Target, an antibiotic biosynthesis monooxygenase from an Acidobacteriota bacterium: MIARVWTARARPDGADAYAAHFNDHVLPALEAVDGYQGATLLRRARGESTELVVISWWISEEAIRGFAGDDFERAVVADEARRVLTSFDDTVRHYEVCGRSRLLVAGR
Starting binder, a 90-residue minibinder: GKEEAKKELEEFIKKLKKDPGDEREKLKDLINYLENLDEEFDELFGKPREKIKEIIEELDKAKNKIGKYSKYRIGFLYLIYVIKKALESQ

Here is the predicted structure of the unmutated complex.
């Protein structure tokens, strides 16, 4: 299993807008992608700037290539996200999952 | 449902047609496909189970009509999801 990690920043109202976009559009869209295992959005507010982190889980690199293409370290960023974020990473980092709590999957 | 899926389809077509950037020419085939789907949208419903399955398979193939790096990819995958859920719930 591979974790795909992407970081962005927004003003507080932009962070709220992104969270709505993520929950209402991104999560359902990802359910249609083969090898997708789940995703979460994290945020950390610091004054006028909020850091956003999206973590998605995938069964394999091949599954990620099916979603993001052969240059899979390149971020897939929706037009809605571009309008509400102040900045975002153009690339994403991938991590091998070597251990995991069951807490994130308990509701399944 | 069906009415929500129809709204999403119409709004997505409008968004693609308003693209000010380089993607509009690459999106022309997708826009044509979606406009045809929009014209025949009501006819997708009320068909036998095997026909609904064929329609869903066609929608899954349509995911390839948009580039993987397109800023519209997430929105298109969402649209396909909403239409499939509406077809499956009839």
């Amino acid at each position: 299993m591979i974790a795909r990690v992407w970081t962005a920043r927004a003003r507080p109202d932009g962070a709220d807008a992104y969270a709505a976009h993520f929950n209402d559009h991104v999560l359902p869209a990802l359910e249609a992608v083969d090898g997708y295992q789940g995703a979460t959005l994290l945020r950390r507010a610091r004054g006028e700037s909020t850091e956003l982190v999206v973590i998605s889980w995938w069964i394999s690199e091949e599954a990620i290539r099916g979603f993001a293409g052969d240059d899979f370290e390149r971020a897939v960023v929706a037009d809605e996200a571009r309008r509400v974020l102040t900045s975002f990473d153009d690339t994403v980092r991938h991590y091998e999952v070597c251990g995991r709590s069951r807490l994130l999957v308990a509701g399944r | 449902g069906k009415e929500e899926a129809k709204k999403e389809l119409e709004e997505f077509i409008k968004k693609l047609k308003k693209d000010p950037g380089d993607e509009r020419e690459k999106l022309k085939d997708l826009i044509n496909y979606l406009e045809n789907l929009d014209e025949e949208f009501d006819e997708l419903f009320g068909k036998p189970r095997e026909k609904i399955k064929e329609i869903i398979e066609e929608l899954d193939k349509a995911k390839n009509k948009i580039g993987k790096y397109s800023k519209y990819r997430i929105g298109f995958l969402y649209l396909i999801y909403v239409i499939k859920k509406a077809l499956e719930s009839q």

The site on the target combines two stretches. One is a helix from Asp24 to Ala32 that runs on into Val33 and Asp34. The other spans Gly66 to Arg83, with helical parts and loops. Greasy residues such as Val26, Ala29, Phe67 and Val76 lie among charged ones such as Asp34, Asp79, Glu80 and Arg82.

The starting binder meets this site mostly with its fifth helix, where Ile74, Leu77, Tyr78 and Tyr81 cover the greasy patch and Arg73 hydrogen-bonds to the target's backbone. Lys63, in the loop before that helix, and Lys15, on the first helix, add polar contacts.

The structures and the binding outcomes below are all computed, not measured, so each effect is a prediction. Every mutation is made in the binder, on the best sequence so far, called the parent sequence.

## Trial 1: K68E

Lys68 sits at the start of the binder's fifth helix, hydrogen-bonding to the backbone of target Gly66 and lying against Ala68 and Gly69. What happens when its positive charge becomes a negative one?

Prediction: K68E ranks better, and Glu68 joins the parent sequence. The new side chain hydrogen-bonds to the backbone of target Asp70, although it also sits near that residue's like charge. Binder Leu77 gains Val33, while Tyr69 loses a hydrogen bond to Asp71. Charge alone would argue against this result, and the contacts don't settle the reason.

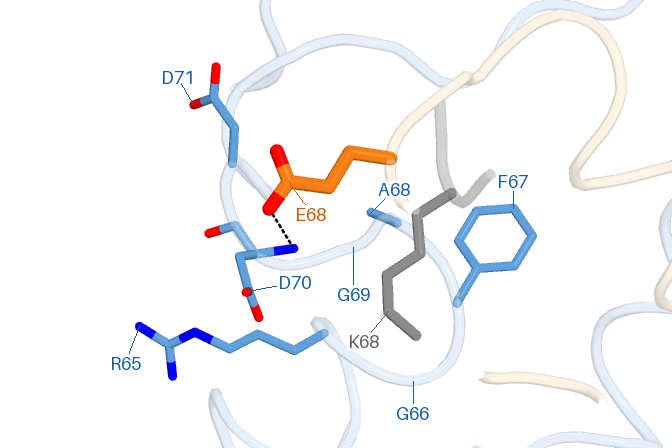
Close-up of K68E with target residues Gly66, Ala68, Gly69 and Asp70 among those drawn; the old side chain is gray, the new one orange and the target's residues blue. Only one of the repeated predictions is pictured each time, with dashes for its possible hydrogen bonds; some don't hold up in repeat predictions, and the text doesn't count them.

## Trial 2: R73F/I74V

Arg73 hydrogen-bonds to the backbone of target Gly66 and Phe67. Its neighbor Ile74 nestles among Val26, Phe67, Val76 and Ala78. Can an aromatic ring replace the first while a smaller valine replaces the second?

Prediction: the pair is far inferior by the score, and the parent sequence stays as it is. The model offers no reliable placement for either new side chain. Phenylalanine cannot make arginine's hydrogen bonds, which may be part of the loss, but the two mutations are not separated.

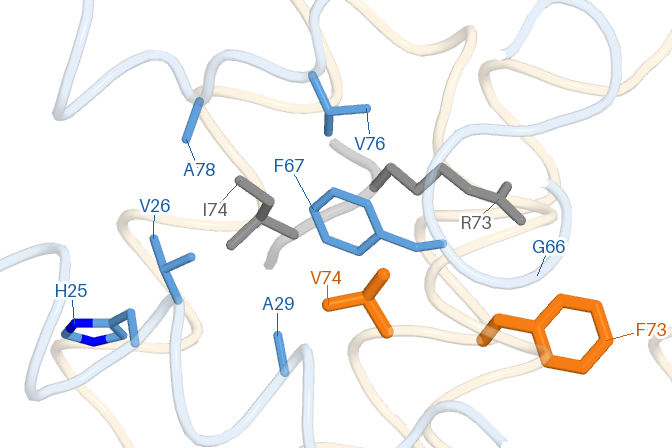
Close-up of R73F/I74V, laid onto the earlier design's pose, with target residues Val26, Gly66, Phe67 and Val76 among those drawn.

## Trial 3: S70H

Ser70 is a small residue that only grazes target Ala75 and Val76. Is there room for a histidine?

Prediction: S70H is predicted to diminish binding strongly, and it is not kept. Where the histidine would settle is uncertain. The likely problem is bulk, since the ring is much larger than serine's side chain.

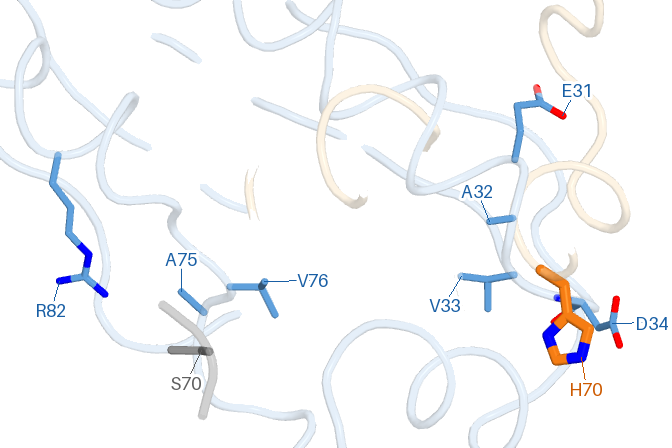
Close-up of S70H, laid onto the earlier design's pose, with target residues Ala75 and Val76 among those drawn.

## Trial 4: I74L

Ile74 returns, still set among target Val26, Phe67, Val76 and Ala78. Leucine has the same number of atoms and is just as greasy, but branches differently. Does the difference matter?

Prediction: I74L ranks worse, so isoleucine remains. The new contacts cannot be read with confidence. As size and polarity barely change, the inference is that this spot is sensitive to side-chain shape.

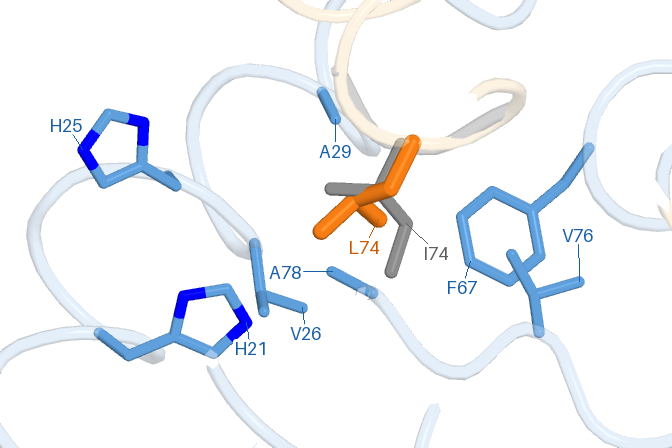
Close-up of I74L with target residues Val26, Phe67, Val76 and Ala78 among those drawn.

## Trial 5: K71E

Lys71 lies against target Asp79 and forms a salt bridge with it. What does a glutamate do here?

Prediction: K71E is inferior by the score and is dropped. Its modeled position is unclear, but the chemistry suggests a reason: a negative side chain cannot pair with Asp79 and would tend to be repelled by it.

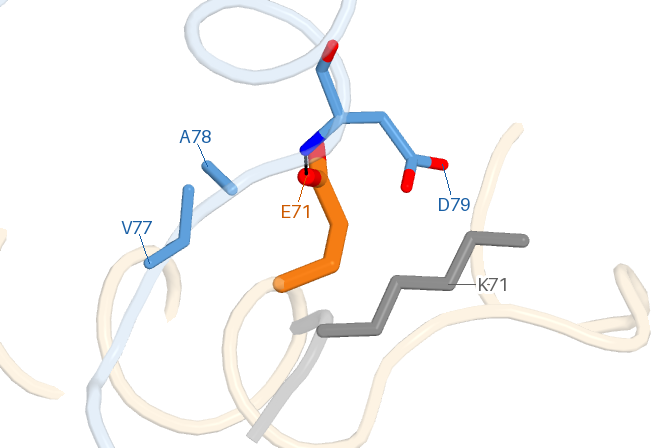
Close-up of K71E with target residues Val77, Ala78 and Asp79.

## Trial 6: I74F

At Ile74, facing the same four target residues, the next candidate is phenylalanine. Would a larger, aromatic side chain fill the spot better?

Prediction: it ranks far worse, and the parent sequence is unchanged. No dependable pose emerges for Phe74. The ring is probably too large for the space isoleucine occupies.

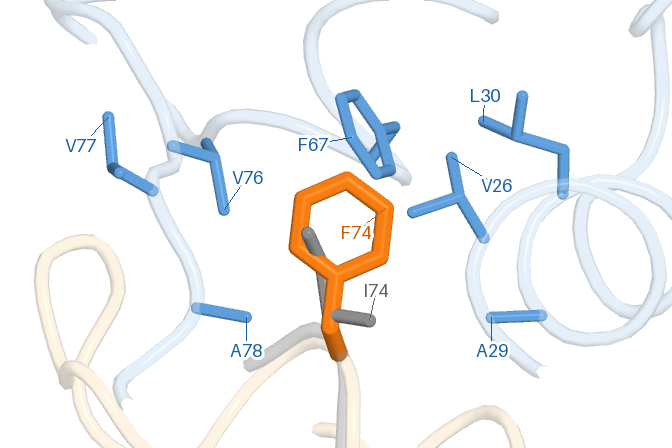
Close-up of I74F with target residues Val26, Phe67, Val76 and Ala78 among those drawn.

## Trial 7: L77G

Leu77 rests on target Ala29, Val33 and Phe67. Glycine removes the whole side chain. How much is lost?

Prediction: almost nothing, as L77G ranks about level with the parent sequence, which keeps its leucine. Gly77 merely skims Ala29 and Ala32. Elsewhere, Lys63 gains a hydrogen bond to the backbone of Gly66, and Ile74 reaches His25. These gains might offset the lost packing, but that is only an inference.

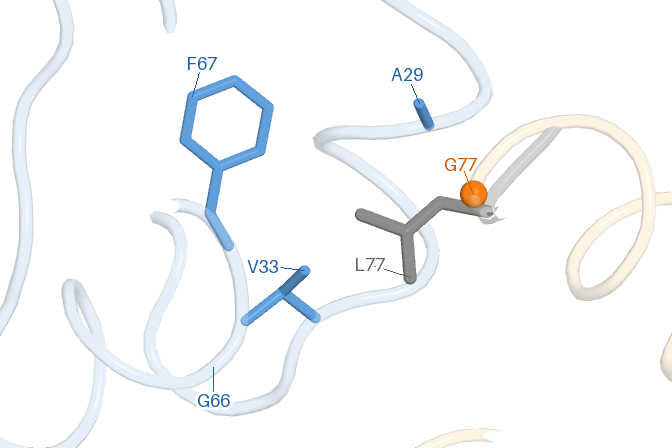
Close-up of L77G with target residues Ala29, Val33, Gly66 and Phe67.

## Trial 8: E68T

Glu68, carried forward from the first trial, hydrogen-bonds to the backbone of target Asp70 while sitting near its negative charge. Would a shorter, uncharged threonine be an improvement?

Prediction: E68T is predicted to diminish binding by a large margin, and Glu68 stays. The threonine's placement is not trustworthy. Removing the like charge does not help; the shorter side chain may fail to reach what glutamate reaches.

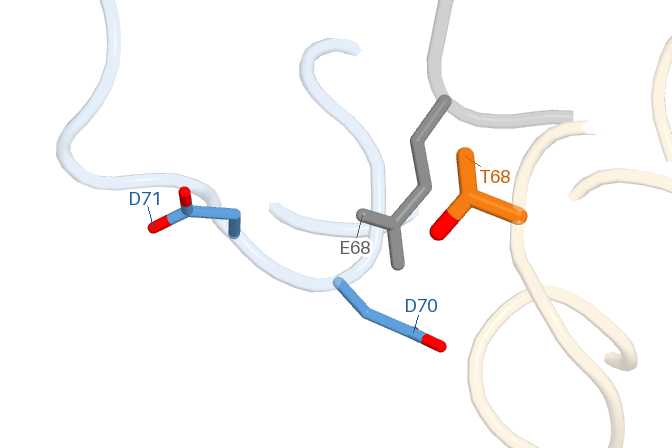
Close-up of E68T, laid onto the earlier design's pose, with target residues Asp70 and Asp71.

## Trial 9: I74Y

Tyrosine brings both a ring and a hydroxyl group to position 74, where isoleucine touches Val26, Phe67, Val76 and Ala78 of the target. Can the site accept them?

Prediction: I74Y ranks worse and is set aside. The model does not commit to a pose. Tyrosine is bulkier and more polar than isoleucine, and either property could count against it among greasy neighbors.

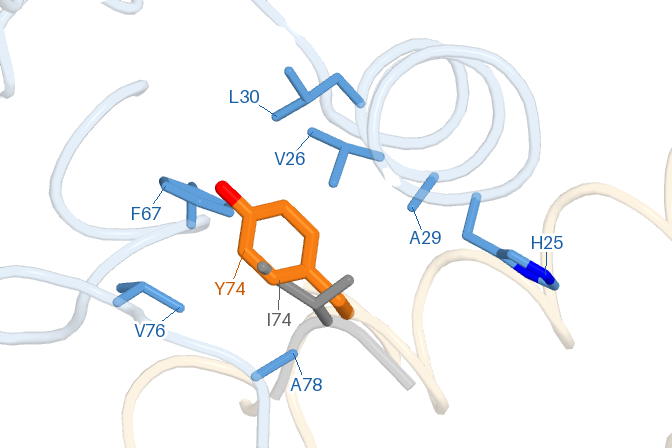
Close-up of I74Y with target residues Val26, Phe67, Val76 and Ala78 among those drawn.

## Trial 10: R73M/L77M

Arg73 holds the backbone of target Gly66 and Phe67, and Leu77 covers Ala29, Val33 and Phe67. What if both become the flexible, greasy methionine?

Prediction: the double mutation is far inferior by the score, and neither change is kept. Neither methionine has a clear modeled position. Methionine at 73 lacks arginine's charge and hydrogen-bonding ability, a plausible cause, though the pair cannot be untangled.

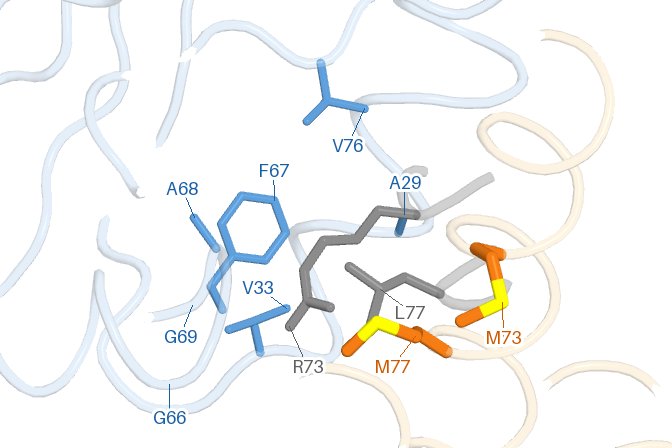
Close-up of R73M/L77M with target residues Ala29, Val33, Gly66 and Phe67 among those drawn.

## Trial 11: K63E/E68R

Lys63 hydrogen-bonds to the backbone of target Ala32, and Glu68 does the same with Asp70. This trial reverses both charges. Does the interface tolerate the swap?

Prediction: it ranks far worse, and the parent sequence keeps Lys63 and Glu68. Neither new side chain is placed convincingly. Arg68 could in principle pair with Asp70, so simple charge matching doesn't predict this result, and the contacts cannot say which mutation does the harm.

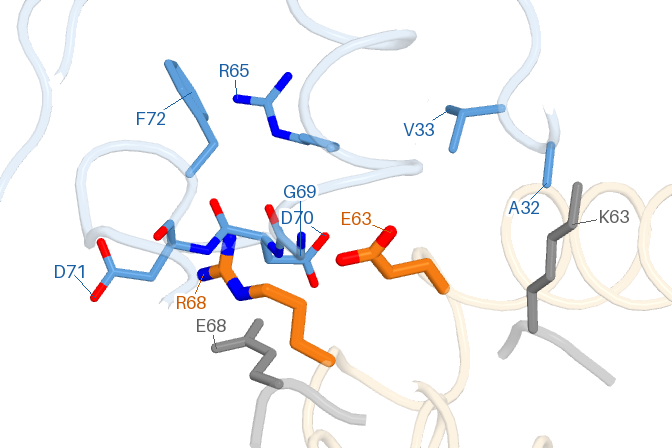
Close-up of K63E/E68R, laid onto the earlier design's pose, with target residues Ala32, Gly69 and Asp70 among those drawn.

## Trial 12: R73Y/Y81F

Arg73 keeps its backbone hydrogen bonds to target Gly66 and Phe67, while Tyr81, near the end of the helix, lies on Pro28 and Glu31. Can tyrosine stand in for the arginine while Tyr81 loses its hydroxyl?

Prediction: the pair is predicted to diminish binding greatly, and it is rejected. The modeled contacts are too uncertain to interpret. Loss of arginine's charge is one possible reason, but the mutations were made together.

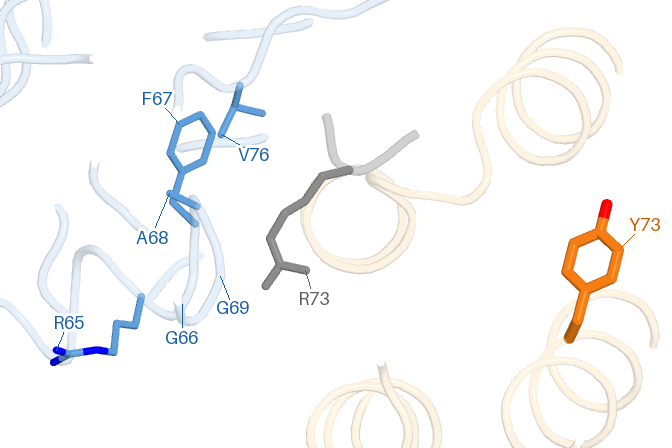
Close-up of R73Y, laid onto the earlier design's pose, with target residues Gly66, Phe67 and Ala68 among those drawn.

## Trial 13: Y81M

Now Tyr81 changes alone, from an aromatic ring over target Pro28 and Glu31 to a flexible methionine. Is the ring needed?

Prediction: Y81M makes no real difference to the ranking, and the parent sequence retains tyrosine. Met81 touches Glu31 and Ala32 instead. Both side chains are large and offer greasy surface, which may be why one can replace the other.

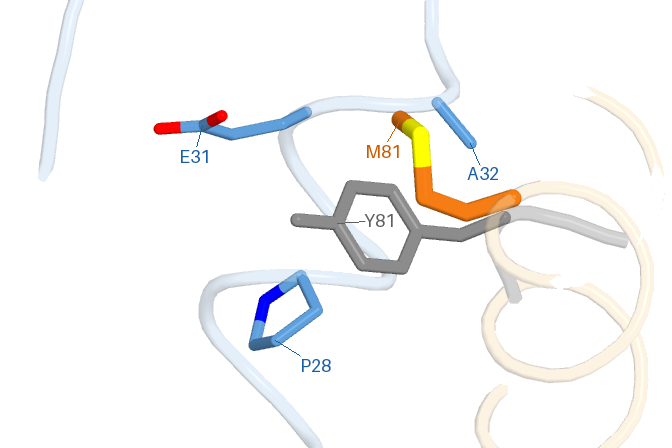
Close-up of Y81M with target residues Pro28, Glu31 and Ala32.

## Trial 14: K63R/L77F

Lys63 hydrogen-bonds to the backbone of target Ala32; Leu77 covers Ala29, Val33 and Phe67. Arginine keeps the charge at 63, and phenylalanine enlarges 77. What do they do together?

Prediction: the pair is predicted to boost binding, and both mutations enter the parent sequence. Arg63 now lies against Gly66, while Phe77 keeps leucine's contacts and adds Ala32. The larger greasy surface at 77 may help, but this trial alone cannot divide the credit.

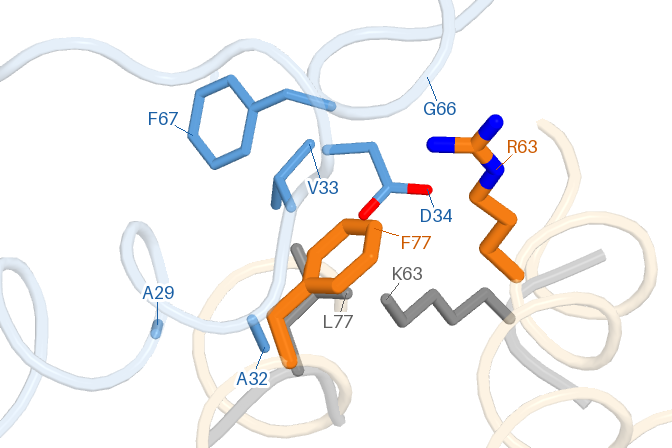
Close-up of K63R/L77F with target residues Ala29, Ala32, Val33, Gly66 and Phe67 among those drawn.

## Trial 15: F77L

With Arg63 in place, Phe77 reverts to leucine. Phe77 touches target Ala29, Ala32, Val33 and Phe67. Does the ring matter by itself?

Prediction: F77L ranks worse, so phenylalanine stays. Leu77 loses Ala32, although binder Lys84 gains a hydrogen bond to that residue's backbone. With Arg63 present, then, phenylalanine is favored over leucine, probably for its larger surface. Arg63's own share remains untested.

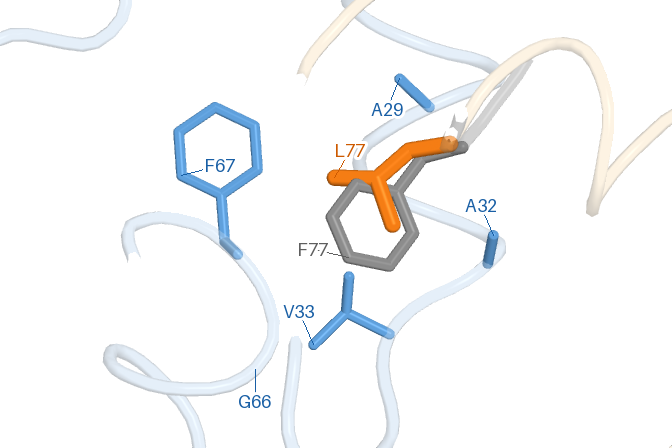
Close-up of F77L with target residues Ala29, Ala32, Val33 and Phe67 among those drawn.

## Trial 16: R63F

Arg63 lies against target Gly66 from the loop before the fifth helix. Could a greasy ring do the job?

Prediction: R63F is far inferior by the score, and Arg63 remains. The phenylalanine has no well-defined place in the model. Swapping a charged side chain for a greasy one is the likely fault.

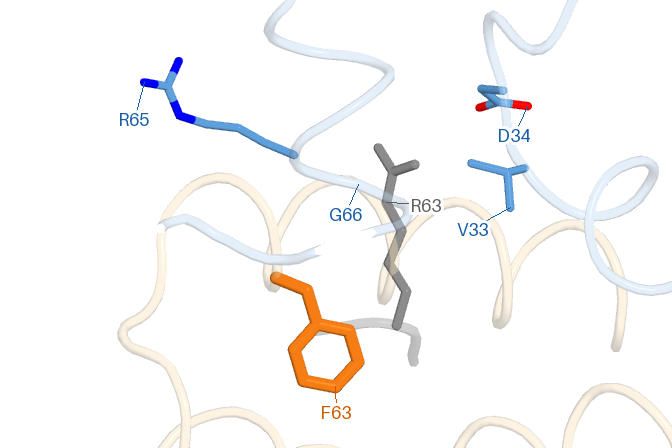
Close-up of R63F, laid onto the earlier design's pose, with target residues Val33, Asp34 and Gly66 among those drawn.

## Trial 17: Y78T

Tyr78 covers target His25 and Pro28. Threonine keeps a hydroxyl but gives up the ring. Is that enough?

Prediction: Y78T ranks far worse, and tyrosine is kept. Thr78 hydrogen-bonds to the backbone of His25 and still touches Pro28, yet Arg73 loses its contacts with Ala68 and Val76. The new hydrogen bond apparently does not make up for the lost aromatic surface.

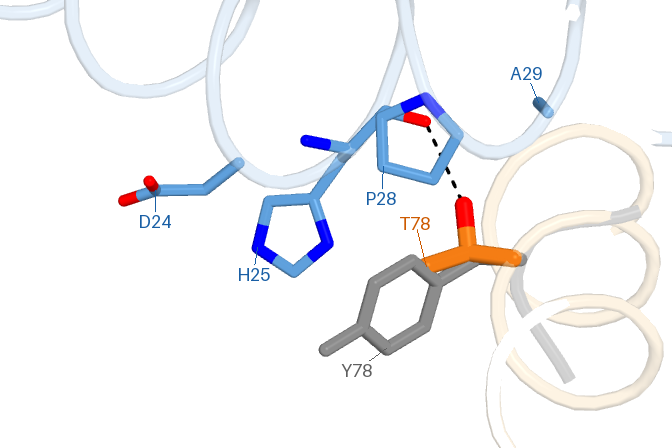
Close-up of Y78T with target residues His25 and Pro28 among those drawn.

## Trial 18: K71Q

Lys71 lies against target Asp79, beside Glu80. Glutamine is neutral but can still form hydrogen bonds. What changes when the charge goes?

Prediction: K71Q ranks better, and Gln71 joins the parent sequence. It hydrogen-bonds to the backbone of Asp79 and Glu80 and to the side chain of Glu80. The whole binder also shifts: Lys17 gains a salt bridge with Asp34, Lys15 loses the one with Glu80, and Ile74 leaves Val26 and Phe67. Glutamine's hydrogen bonds probably help, but the shift makes their share hard to judge.

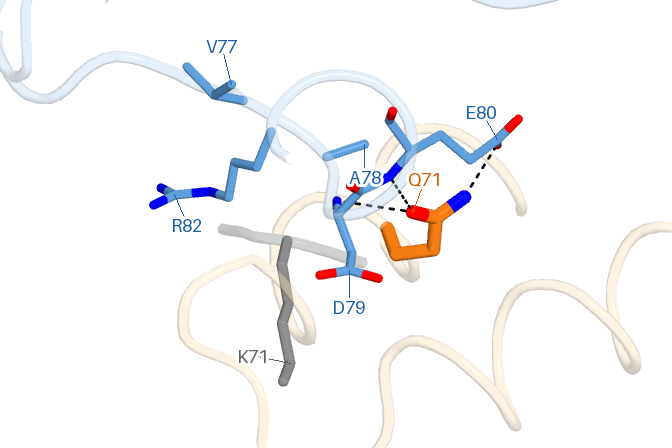
Close-up of K71Q with target residues Ala78, Asp79 and Glu80 among those drawn.

## Trial 19: A62H/Y81I

Ala62, on the fourth helix, touches target Asp79, and Tyr81 lies on Pro28 and Glu31. What follows when the first grows into histidine and the second becomes a smaller, branched isoleucine?

Prediction: the pair is predicted to diminish binding severely, and the parent sequence stands. Neither replacement is confidently placed. Histidine's bulk at 62 is one suspect and the lost ring at 81 another; nothing here separates them.

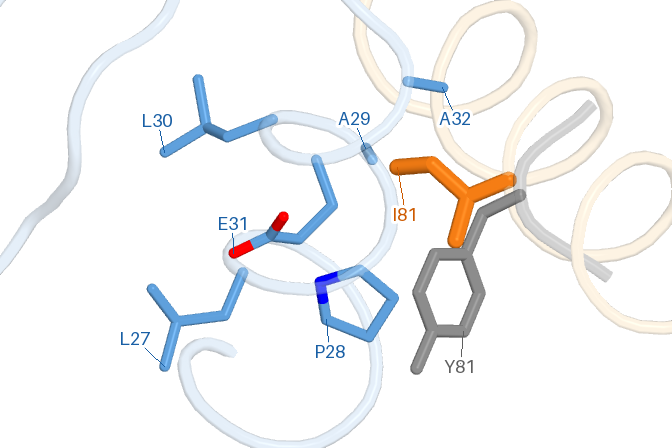
Close-up of Y81I, laid onto the earlier design's pose, with target residues Pro28, Glu31 and Ala32 among those drawn.

## The design that results

The best design carries K63R/K68E/K71Q/L77F and ranks far better than the starting binder, with a confidently modeled interface. Whether it binds in reality is unknown. Final binder: GKEEAKKELEEFIKKLKKDPGDEREKLKDLINYLENLDEEFDELFGKPREKIKEIIEELDKARNKIGEYSQYRIGFFYLIYVIKKALESQ

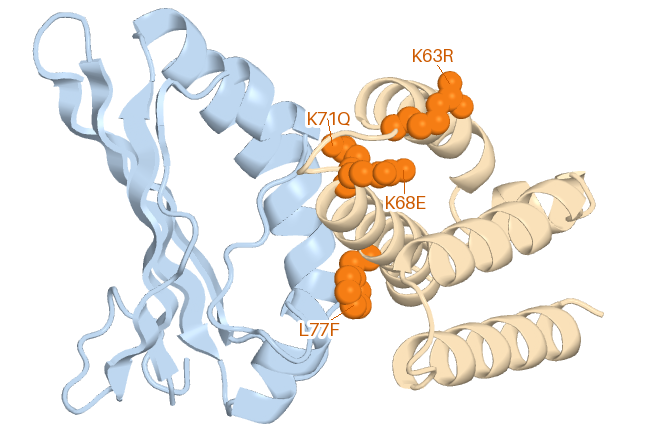
The whole final complex, with the target pale blue, the binder pale orange and the side chains that differ from the start shown as orange spheres.

## What this target wants from a binder

The predictions favor a fifth helix that offers greasy surface to the target's Ala29, Val33 and Phe67, with polar side chains around it. At 77, phenylalanine is preferred to leucine when Arg63 is present. Glycine matched leucine earlier, so the gain seems to come from the larger ring rather than from any greasy side chain. Tyr78 is best kept aromatic over His25 and Pro28. Position 81 is looser: methionine does as well as tyrosine, while phenylalanine and isoleucine were tried only alongside other mutations.

Ile74 is worth keeping. Leucine, phenylalanine and tyrosine each rank worse there, and valine fails in a pair. Those tests came before the binder shifted, however, and Ile74 now touches mainly His25.

Among the polar positions, Arg73 suits the exposed backbone near Phe67. Its three replacements all fail, but always with a second mutation. Glutamate is favored at 68 over lysine and threonine, for reasons the contacts leave open. At 71, beside Asp79 and Glu80, a neutral hydrogen-bonding glutamine is preferred to lysine, and a negative charge is best avoided. Position 63 accepts arginine but not phenylalanine, though arginine's advantage over lysine is unproven.

Finally, the predictions advise against bulk at Ser70, where histidine fails alone. They also urge caution at Ala62, where histidine fails only as part of a pair.